# Side-chain substitutions in a minibinder for a Parabacteroides nucleotidyltransferase family protein

The target is a nucleotidyltransferase family protein from Parabacteroides.

Target sequence: MYIQQAIRKDVNRFTTICREHGIKTLYAFGSSVTDQFNPETSDIDLLVEMEDMEPMERGEKLLSLWDKLEAFFHRKVDLLTQKATTNPFLLQSINVTKLLLYDNQRKKVLI

Starting binder: MTKEEIFEALSNPELREELIDELLTYLRRHTSAPDVSRREARRIITLWIIVDFDEVSMKKLLKKLDFDDEEVDNILNWLFKTAEKLASR

Predicted starting complex, target first:
Amino acid sequence: MYIQQAIRKDVNRFTTICREHGIKTLYAFGSSVTDQFNPETSDIDLLVEMEDMEPMERGEKLLSLWDKLEAFFHRKVDLLTQKATTNPFLLQSINVTKLLLYDNQRKKVLI
Amino acid sequence: MTKEEIFEALSNPELREELIDELLTYLRRHTSAPDVSRREARRIITLWIIVDFDEVSMKKLLKKLDFDDEEVDNILNWLFKTAEKLASR
């Protein structure tokens, strides 16, 4: 899969990005993890859960994370949070397709 | 409308998606961003939720997204007014 190969090319940078932004977990989902992903045109869909922190810090870190992930993947990233994922069609798509990329409890990229 | 009431209303996924669509229309018509995408409108709503609807935090984030001071105030006032309107239906 494209997303796994892209991360493997520079796993240390990806891990550093995740650690610096207070992430509990990061998942890829939807077409980003399917055969429908087009490396030349597709956006990457990610779901993030952040650690507890002050609202301003959470907001700043989310915005920074968004920019850093777009730079890392050289393409647009659609970054969703647990709080923002109550759409039932989106939740179904996430649950069917989600791929764990980072888990702070394991302190490693898991692909 | 209290922050708790807004949070409760926005836990309804259909209402949240409707707010995103209305924000997209607002941004295209009333700000310096006529080409804004639905993804960017969703990004703004996501930020509003992640900062627990805190006005000071949200104004700072909107400025980082290159909206000017007048636009920031107008967007934030519009968000609270529109969320209240949608929740009351």
């Amino acid at each position: 899969m494209y997303i796994q190969q892209a991360i493997r090319k520079d796993v240390n940078r990806f891990t550093t990005i995740c650690r610096e932004h207070g992430i509990k977990t990061l998942y890829a989902f939807g077409s980003s993890v399917t055969d429908q992903f087009n490396p030349e045109t597709s956006d990457i869909d990610l779901l993030v859960e952040m650690e507890d922190m002050e609202p301003m810090e959470r907001g700043e870190k989310l915005l920074s994370l968004w920019d850093k992930l777009e730079a890392f993947f050289h393409r647009k990233v659609d970054l969703l949070t647990q709080k923002a994922t109550t759409n039932p069609f989106l939740l179904q798509s996430i649950n069917v397709t989600k791929l764990l990329l980072y888990d702070n409890q394991r302190k490693k990229v898991l692909i | 409308m209290t922050k708790e009431e807004i949070f409760e209303a926005l836990s309804n996924p259909e209402l949240r998606e409707e707010l995103i669509d209305e924000l997209l229309t607002y941004l295209r018509r009333h700000t310096s961003a006529p080409d804004v995408s639905r993804r960017e409108a969703r990004r703004i709503i996501t930020l509003w939720i992640i900062v627990d609807f805190d006005e000071v935090s949200m104004k700072k984030l909107l400025k980082k997204l290159d909206f000017d001071d007048e636009e920031v105030d107008n967007i934030l006032n519009w968000l609270f007014k529109t969320a209240e309107k949608l929740a009351s239906r």

All structures and effects on binding described here are computed predictions, not measurements.

## Round 1

Ile50Leu and Val51Ile alter binder helix 3, and Ser57Asp alters helix 4. Ile50 packs against target Arg58, Leu62 and Thr81, Val51 against target Pro55, and Ser57 against target Met56. The predicted affinity conferred by these substitutions trails that of the starting design by far. No reliable pose emerges, perhaps because this patch tolerates little change in shape or charge.

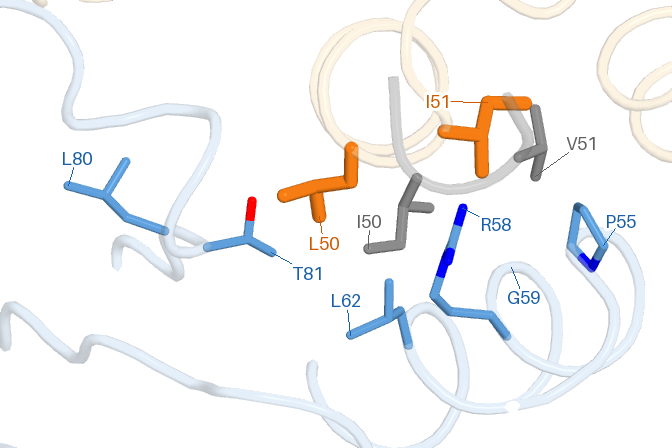
Ile50Leu and Val51Ile near target Pro55, Arg58, Leu62 and Thr81, with old side chains gray, new ones orange and target residues blue. In every panel, a dashed line is a polar contact in that particular model; the discussion ignores those that don't recur across predictions.

## Round 2

Binder Arg42 grazes target Asp78, Ile49 grazes target Lys83, and Leu61 rests on target Met56, Gly59 and Glu60. With Arg42Glu, Ile49Lys and Leu61Val, predicted binding goes down sharply. The binder cannot be placed with confidence. Both new charges would face like charges, and valine shortens a packing side chain, so any of the three could contribute.

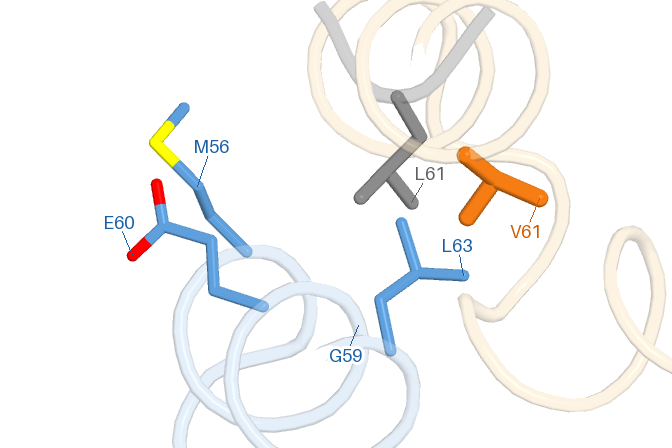
Leu61Val near target Met56, Gly59, Glu60 and Leu63.

## Round 3

Arg43Tyr, Lys60Arg and Lys64Asn are evaluated next. Binder Arg43 lies on target Leu63 and Trp66 and pairs with Asp67, Lys60 touches target Met56, and Lys64 pairs with target Glu60. The result is a looser predicted binder than the starting design. Its pose is uncertain, but removing two positive partners of target acids is a plausible cost.

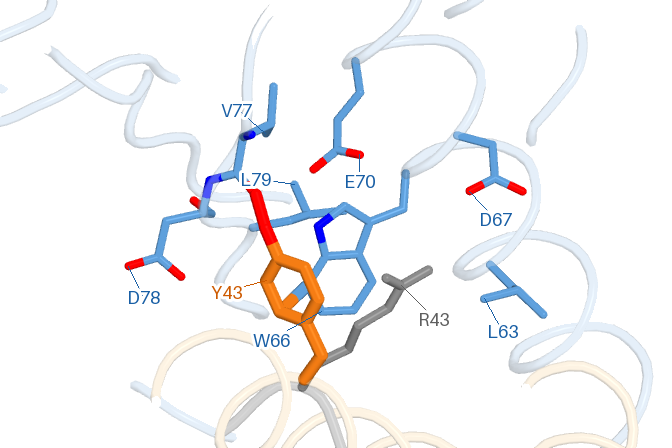
Arg43Tyr near target Leu63, Trp66 and Asp67.

## Round 4

Glu17Asp changes a binder residue without steady target contact, while Val51Pro replaces the valine on target Pro55. The modelled affinity falls far below that of the starting design. No dependable pose results; proline, which lacks a backbone amide hydrogen, may distort the end of helix 3.

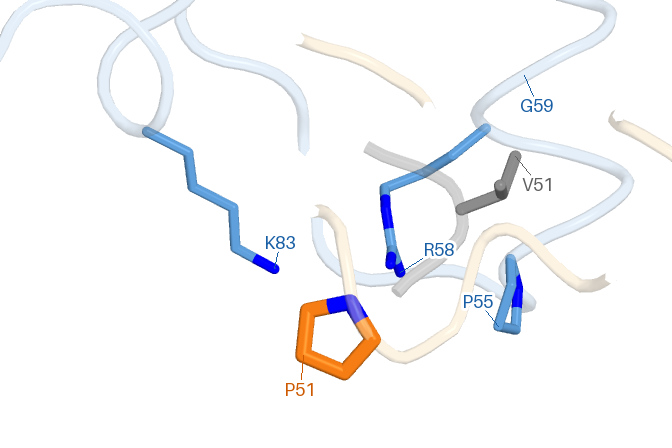
Val51Pro, laid onto the earlier design's pose, near target Pro55 and Arg58.

## Round 5

Arg42Lys and Lys60Arg exchange basic residues at binder positions that brush target Asp78 and pack on target Met56, respectively. Predicted binding goes up, and this variant becomes the working design. Lys42 forms a salt bridge with Asp78, while Arg60 keeps the Met56 contact. The new ion pair is a likely reason, although neither substitution is tested alone.

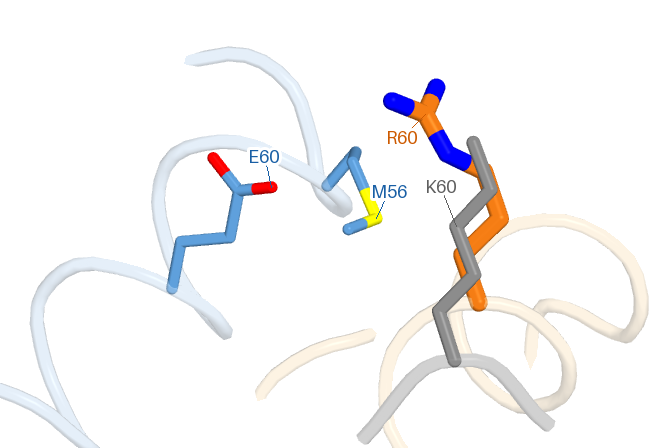
Lys60Arg near target Met56 and Glu60.

## Round 6

This round combines Pro13Ser, Asp54Asn and Ser57Asn. Binder Pro13 packs on target Asn87, Asp54 has no lasting contact, and Ser57 touches target Met56 and hydrogen-bonds to its backbone. The variant is expected to bind more loosely than the working design. Ser13 trades packing for a hydrogen bond to Asn87, and Asn57 still touches Met56 but loses the backbone bond, which may require serine's short reach.

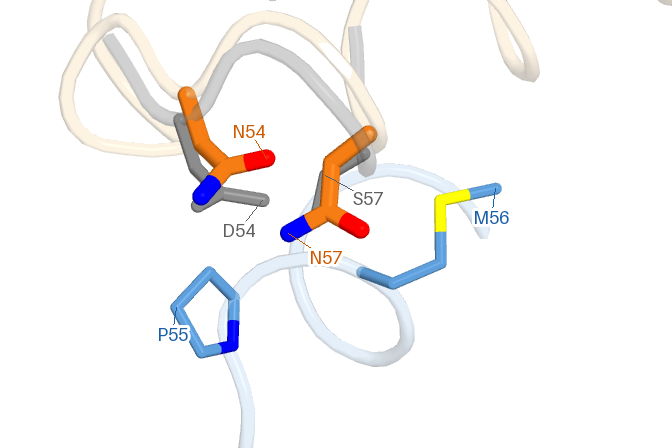
Ser57Asn and Asp54Asn near target Pro55 and Met56.

## Round 7

Lys42Leu replaces the partner of target Asp78, Val51Gln the residue on target Pro55, and Asp54Tyr a non-contacting loop residue. The predicted affinity lags far behind that of the working design. No credible pose is found. Leucine cannot form the salt bridge, and glutamine may suit Pro55's nonpolar ring poorly.

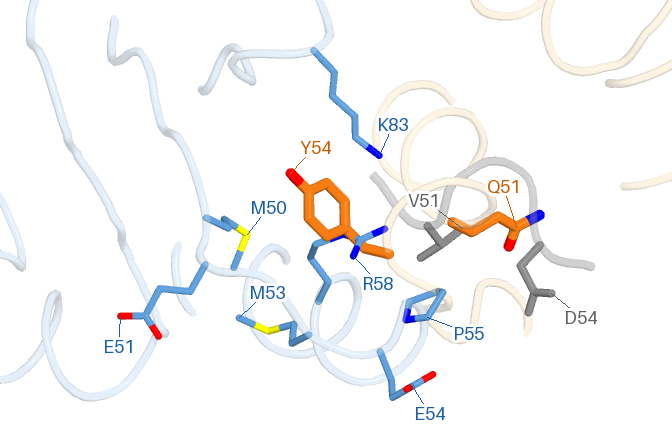
Asp54Tyr and Val51Gln, laid onto the earlier design's pose, near target Glu54, Pro55 and Arg58.

## Round 8

Binder Arg43 touches target Trp66 and pairs with Asp67, while Arg60 lies on target Met56. With Arg43Lys and Arg60Tyr, computed binding rises, and both are carried forward. Lys43 retains those contacts and adds target Leu63. Tyr60 packs on target Met56 and Glu60 and hydrogen-bonds to the latter, though binder Lys64 loses touch with it. Broader packing at either substituted site may explain the gain.

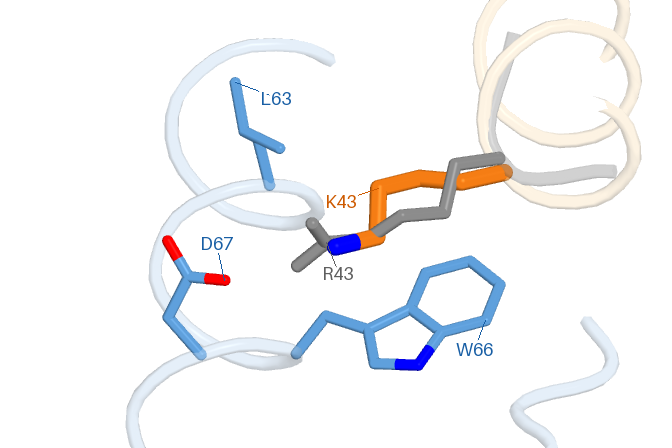
Arg43Lys near target Leu63, Trp66 and Asp67.

## Round 9

Under evaluation are Arg39Lys, Leu47Phe and Tyr60Arg. Binder Arg39 pairs with target Asp43 and Glu70, lies against the like-charged Lys76 and hydrogen-bonds to the Val77 backbone. Leu47 covers target Gly59, Leu62 and Leu63, and Tyr60 engages target Met56 and Glu60. The resulting binder is predicted to be looser than the working design.

Lys39 keeps only Glu70, Phe47 trades Leu62 for Met56, and Arg60 holds only Met56. Binder Leu65 also loses target Leu63. Lysine probably cannot reproduce arginine's branched network at 39, and the phenyl ring may disturb neighbouring packing.

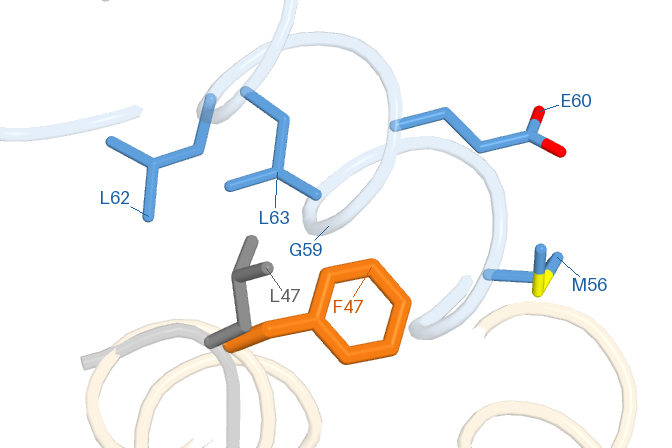
Leu47Phe near target Met56, Gly59, Leu62 and Leu63.

## Round 10

Arg39Tyr, Ile50Phe and Tyr60Ala replace, respectively, the partner of target Asp43 and Glu70, the residue on target Arg58, Leu62 and Thr81, and the contact with target Met56 and Glu60. Their predicted affinity trails the working design's by a wide margin. The pose shifts: Tyr39 meets target Leu63, Phe50 sits on target Leu62, Trp66 and Ala84, and Ala60 makes no steady contact. Lost charge pairing and extra bulk at 50 may together displace the binder.

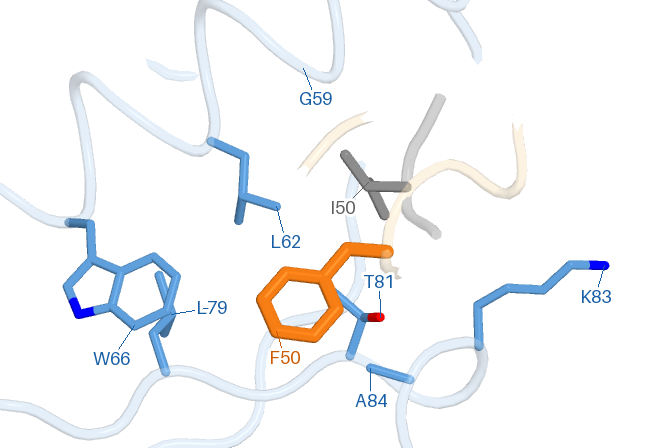
Ile50Phe near target Leu62, Trp66 and Ala84.

## Round 11

Glu40Asp and Asn77Asp affect binder residues without steady contacts. Ile50Ala trims a residue that packs on target Arg58, Leu62 and Thr81 and bonds to Arg58 through its backbone. Predicted binding goes up, and all three enter the working design.

Ala50 keeps only the backbone hydrogen bond, and neither aspartate engages the target. Binder Arg16 and Ile49 now reach target Ala84, while Lys43 loses target Leu63 and Leu47 loses target Gly59. A smaller residue may let the binder settle differently, though its effect is not isolated.

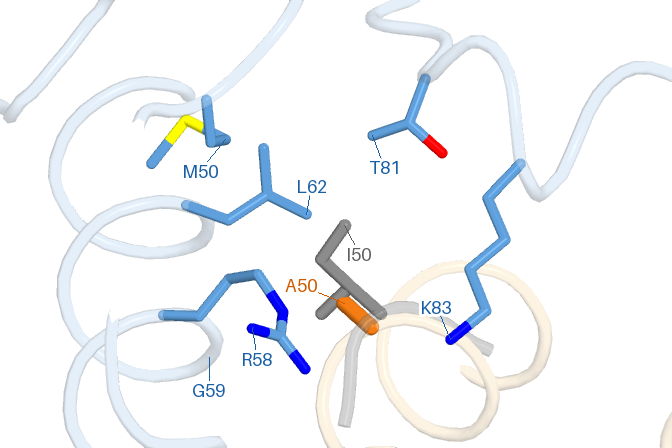
Ile50Ala near target Arg58, Leu62 and Thr81.

## Round 12

The substitutions here are Ala50Glu, Ser57Leu and Tyr60Gln. Binder Ala50 bonds to target Arg58, Ser57 touches target Met56, and Tyr60 contacts target Met56 and Glu60. The variant is a much looser predicted binder than the working design.

Glu50 nevertheless gains a salt bridge to Arg58, a hydrogen bond to target Thr81 and packing on target Leu62 and Lys83. Leu57 adds target Pro55, while Gln60 keeps only Met56. Binder Phe7, Arg16 and Val51 lose contacts, suggesting that larger residues at 50 and 57 unseat other parts of the interface.

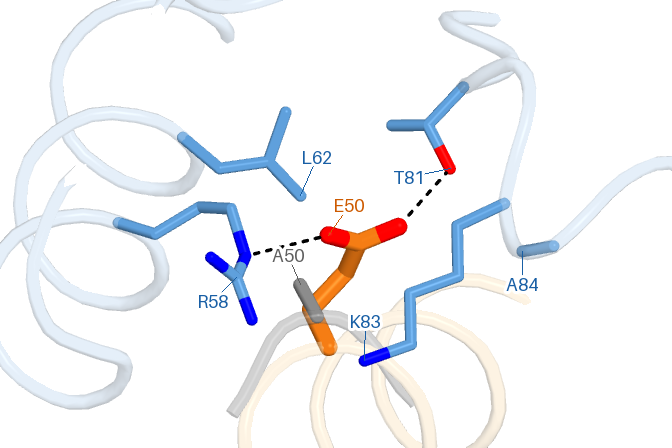
Ala50Glu near target Arg58, Leu62, Thr81 and Lys83.

## Round 13

Arg16Lys alters a residue that packs on target Ala84 and bonds to its backbone, Tyr60Arg the partner of target Met56 and Glu60, and Val72Ala a non-contacting site. The predicted affinity exceeds that of the working design, and all three are retained. Lys16 keeps the hydrogen bond, and binder Ser11 gains packing on target Thr86. Arg60 touches Met56 and now forms a salt bridge with Glu60. That pair may help, but its absence in round 9 suggests that it depends on context.

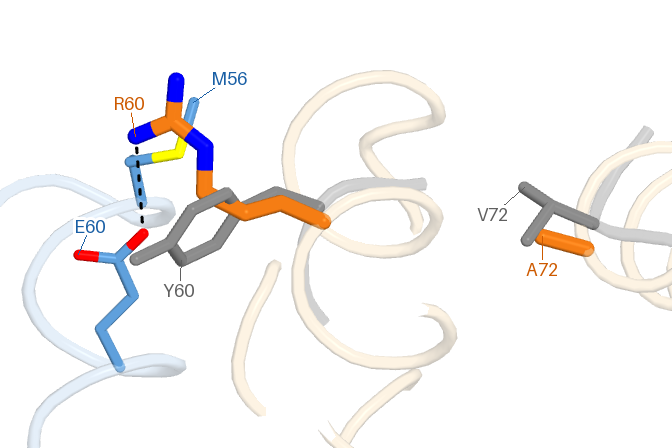
Tyr60Arg and Val72Ala, with target Met56 and Glu60.

## Round 14

Binder Ser11 packs on target Thr86 and bonds to it through its backbone, Ile45 has no steady contact, and Ser57 touches target Met56. With Ser11Lys, Ile45Val and Ser57Phe, modelled binding drops steeply. Lys11 keeps only the packing, and Phe57 spreads over target Met56, Gly59 and Glu60. New salt bridges form to target Asp67 and Glu70, but binder Arg39 loses target Asp43 and Lys16 loses target Ala84. The ring may wedge the partners out of register.

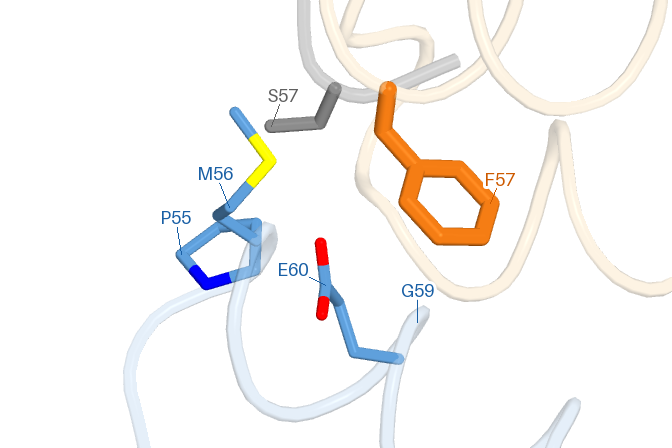
Ser57Phe near target Met56, Gly59 and Glu60.

## Round 15

Thr2Ser, Ser11Lys and Ile49Asn are assessed together. Binder Thr2 makes no steady contact, Ser11 engages target Thr86, and Ile49 packs on target Lys83 and Ala84. The variant is predicted to bind about as tightly as the working design, which is kept. Lys11 still touches Thr86, and Asn49 touches only Ala84. Both sites appear tolerant, which points away from Lys11 as the main cause of the loss in round 14.

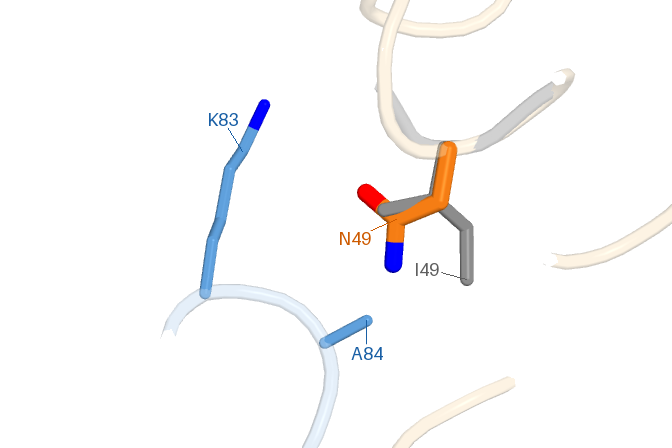
Ile49Asn near target Lys83 and Ala84.

## Round 16

Arg39Met replaces the residue pairing with target Asp43 and touching Lys76, and Leu61Phe the one on target Gly59, Glu60 and Leu63. The computed affinity falls well short of the working design's. Met39 packs on target Lys76, Val77 and Asp78 but cannot form a salt bridge, and Phe61 exchanges Leu63 for Met56. Binder Lys16 also loses its bond to target Ala84. Added packing seemingly cannot replace the charge at 39, though the ring may share responsibility.

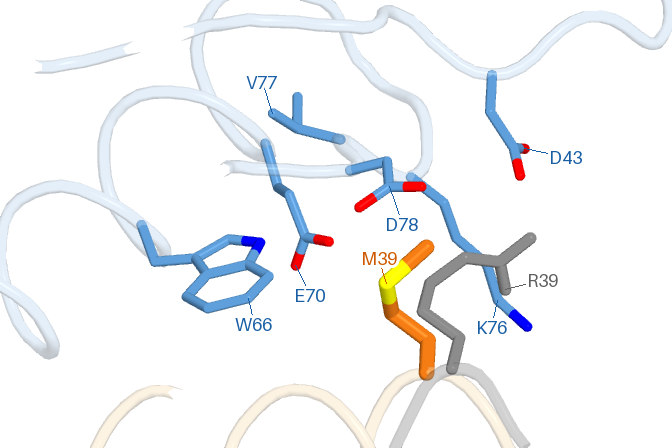
Arg39Met near target Asp43, Lys76, Val77 and Asp78.

## Round 17

Binder Glu55 has no steady contact, and Lys64 rests on target Leu63. With Glu55Pro and Lys64Met, predicted binding stays about level, and neither is adopted. The new proline makes no contact, Met64 keeps Leu63, and binder Leu61 loses it. Position 64 seems here to need only a long, largely nonpolar side chain.

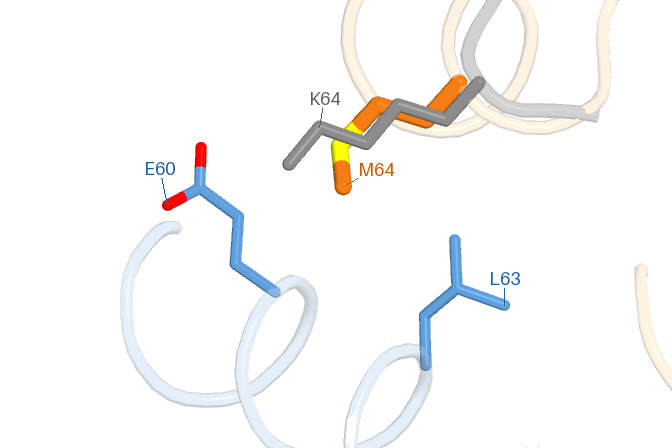
Lys64Met near target Glu60 and Leu63.

## Round 18

This round tests Thr46Ser, Leu47Phe and Asp52Ala. Binder Thr46 packs on target Trp66 and Leu47 on target Leu62 and Leu63, while Asp52 touches target Pro55 and pairs with Arg58 and Lys83. The variant is expected to bind far more loosely than the working design. It has no trustworthy pose. Removing two salt bridges is a plausible cause, compounded by altered packing on the target helix.

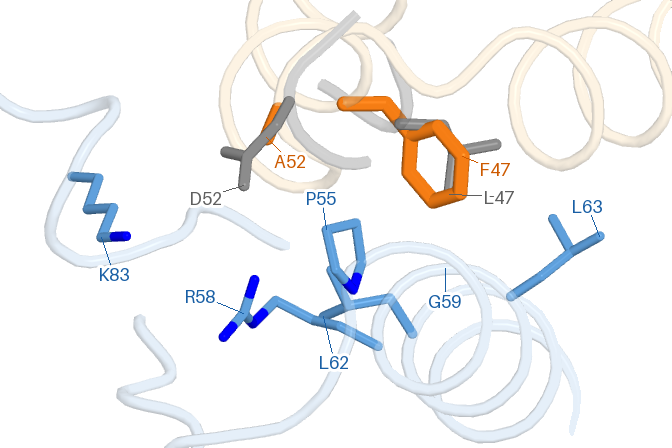
Leu47Phe and Asp52Ala near target Arg58, Leu62, Leu63 and Lys83.

## Round 19

Ile49Asn changes the residue on target Lys83 and Ala84, Lys64Met the one on target Leu63, and Leu76Val a non-contacting site. The predicted affinity roughly equals that of the working design, which stands. Asn49 hydrogen-bonds to Lys83 and still touches Ala84, and Met64 adds target Glu60. Binder Phe7 loses Lys83, so gains and losses may cancel.

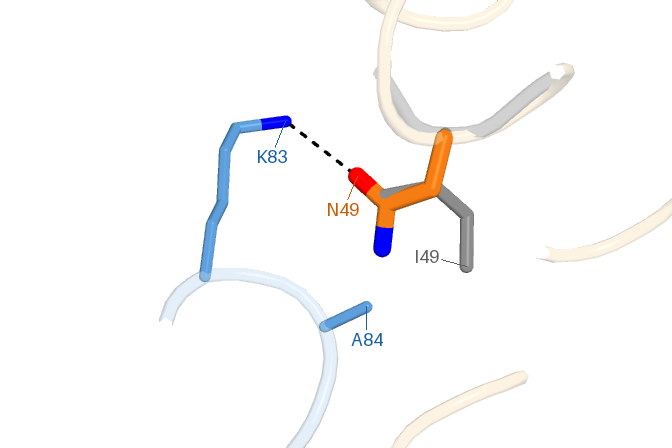
Ile49Asn near target Lys83 and Ala84.

## The final design and what the target favors

The best design is that of round 13, which has a confidently modelled interface and is predicted to bind far better than the start. It carries Arg16Lys, Glu40Asp, Arg42Lys, Arg43Lys, Ile50Ala, Lys60Arg, Val72Ala and Asn77Asp.

Final binder: MTKEEIFEALSNPELKEELIDELLTYLRRHTSAPDVSRRDAKKIITLWIAVDFDEVSMKRLLKKLDFDDEEADNILDWLFKTAEKLASR

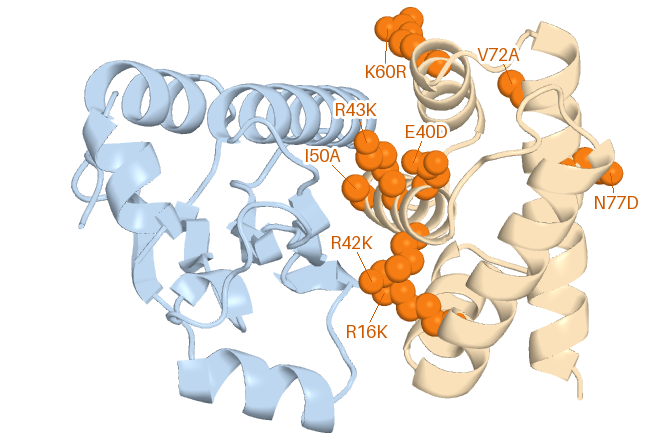
The final complex, with the target pale blue, the binder pale orange and side chains that differ from the start as orange spheres.

Because substitutions always came in groups, preferences at single positions are inferences. The predictions favor a close-fitting nonpolar centre on the target helix that runs from Pro55 to Glu70. Binder Val51 meets target Pro55, Leu47 covers target Leu62 and Leu63, Leu61 and Leu65 also rest on Leu63, and Thr46 and Lys43 lie on target Trp66. Small residues suit binder positions 50 and 57, with alanine beside target Arg58 and serine against target Met56.

Around this centre, the predictions favor complementary charges: binder Arg39 for target Asp43, Lys42 for target Asp78, and Asp52 for target Arg58 and Lys83. Binder position 60 suits arginine or tyrosine, either of which can span target Met56 and Glu60. Positions 11, 49 and 64 accept some variation.

The changes to avoid are aromatic rings at binder positions 47, 50, 57 and 61, replacement of Val51 or Ser57, and loss of the salt bridges at 39, 42 and 52. All accompany weaker predicted binding, even where the new side chain makes more contacts of its own.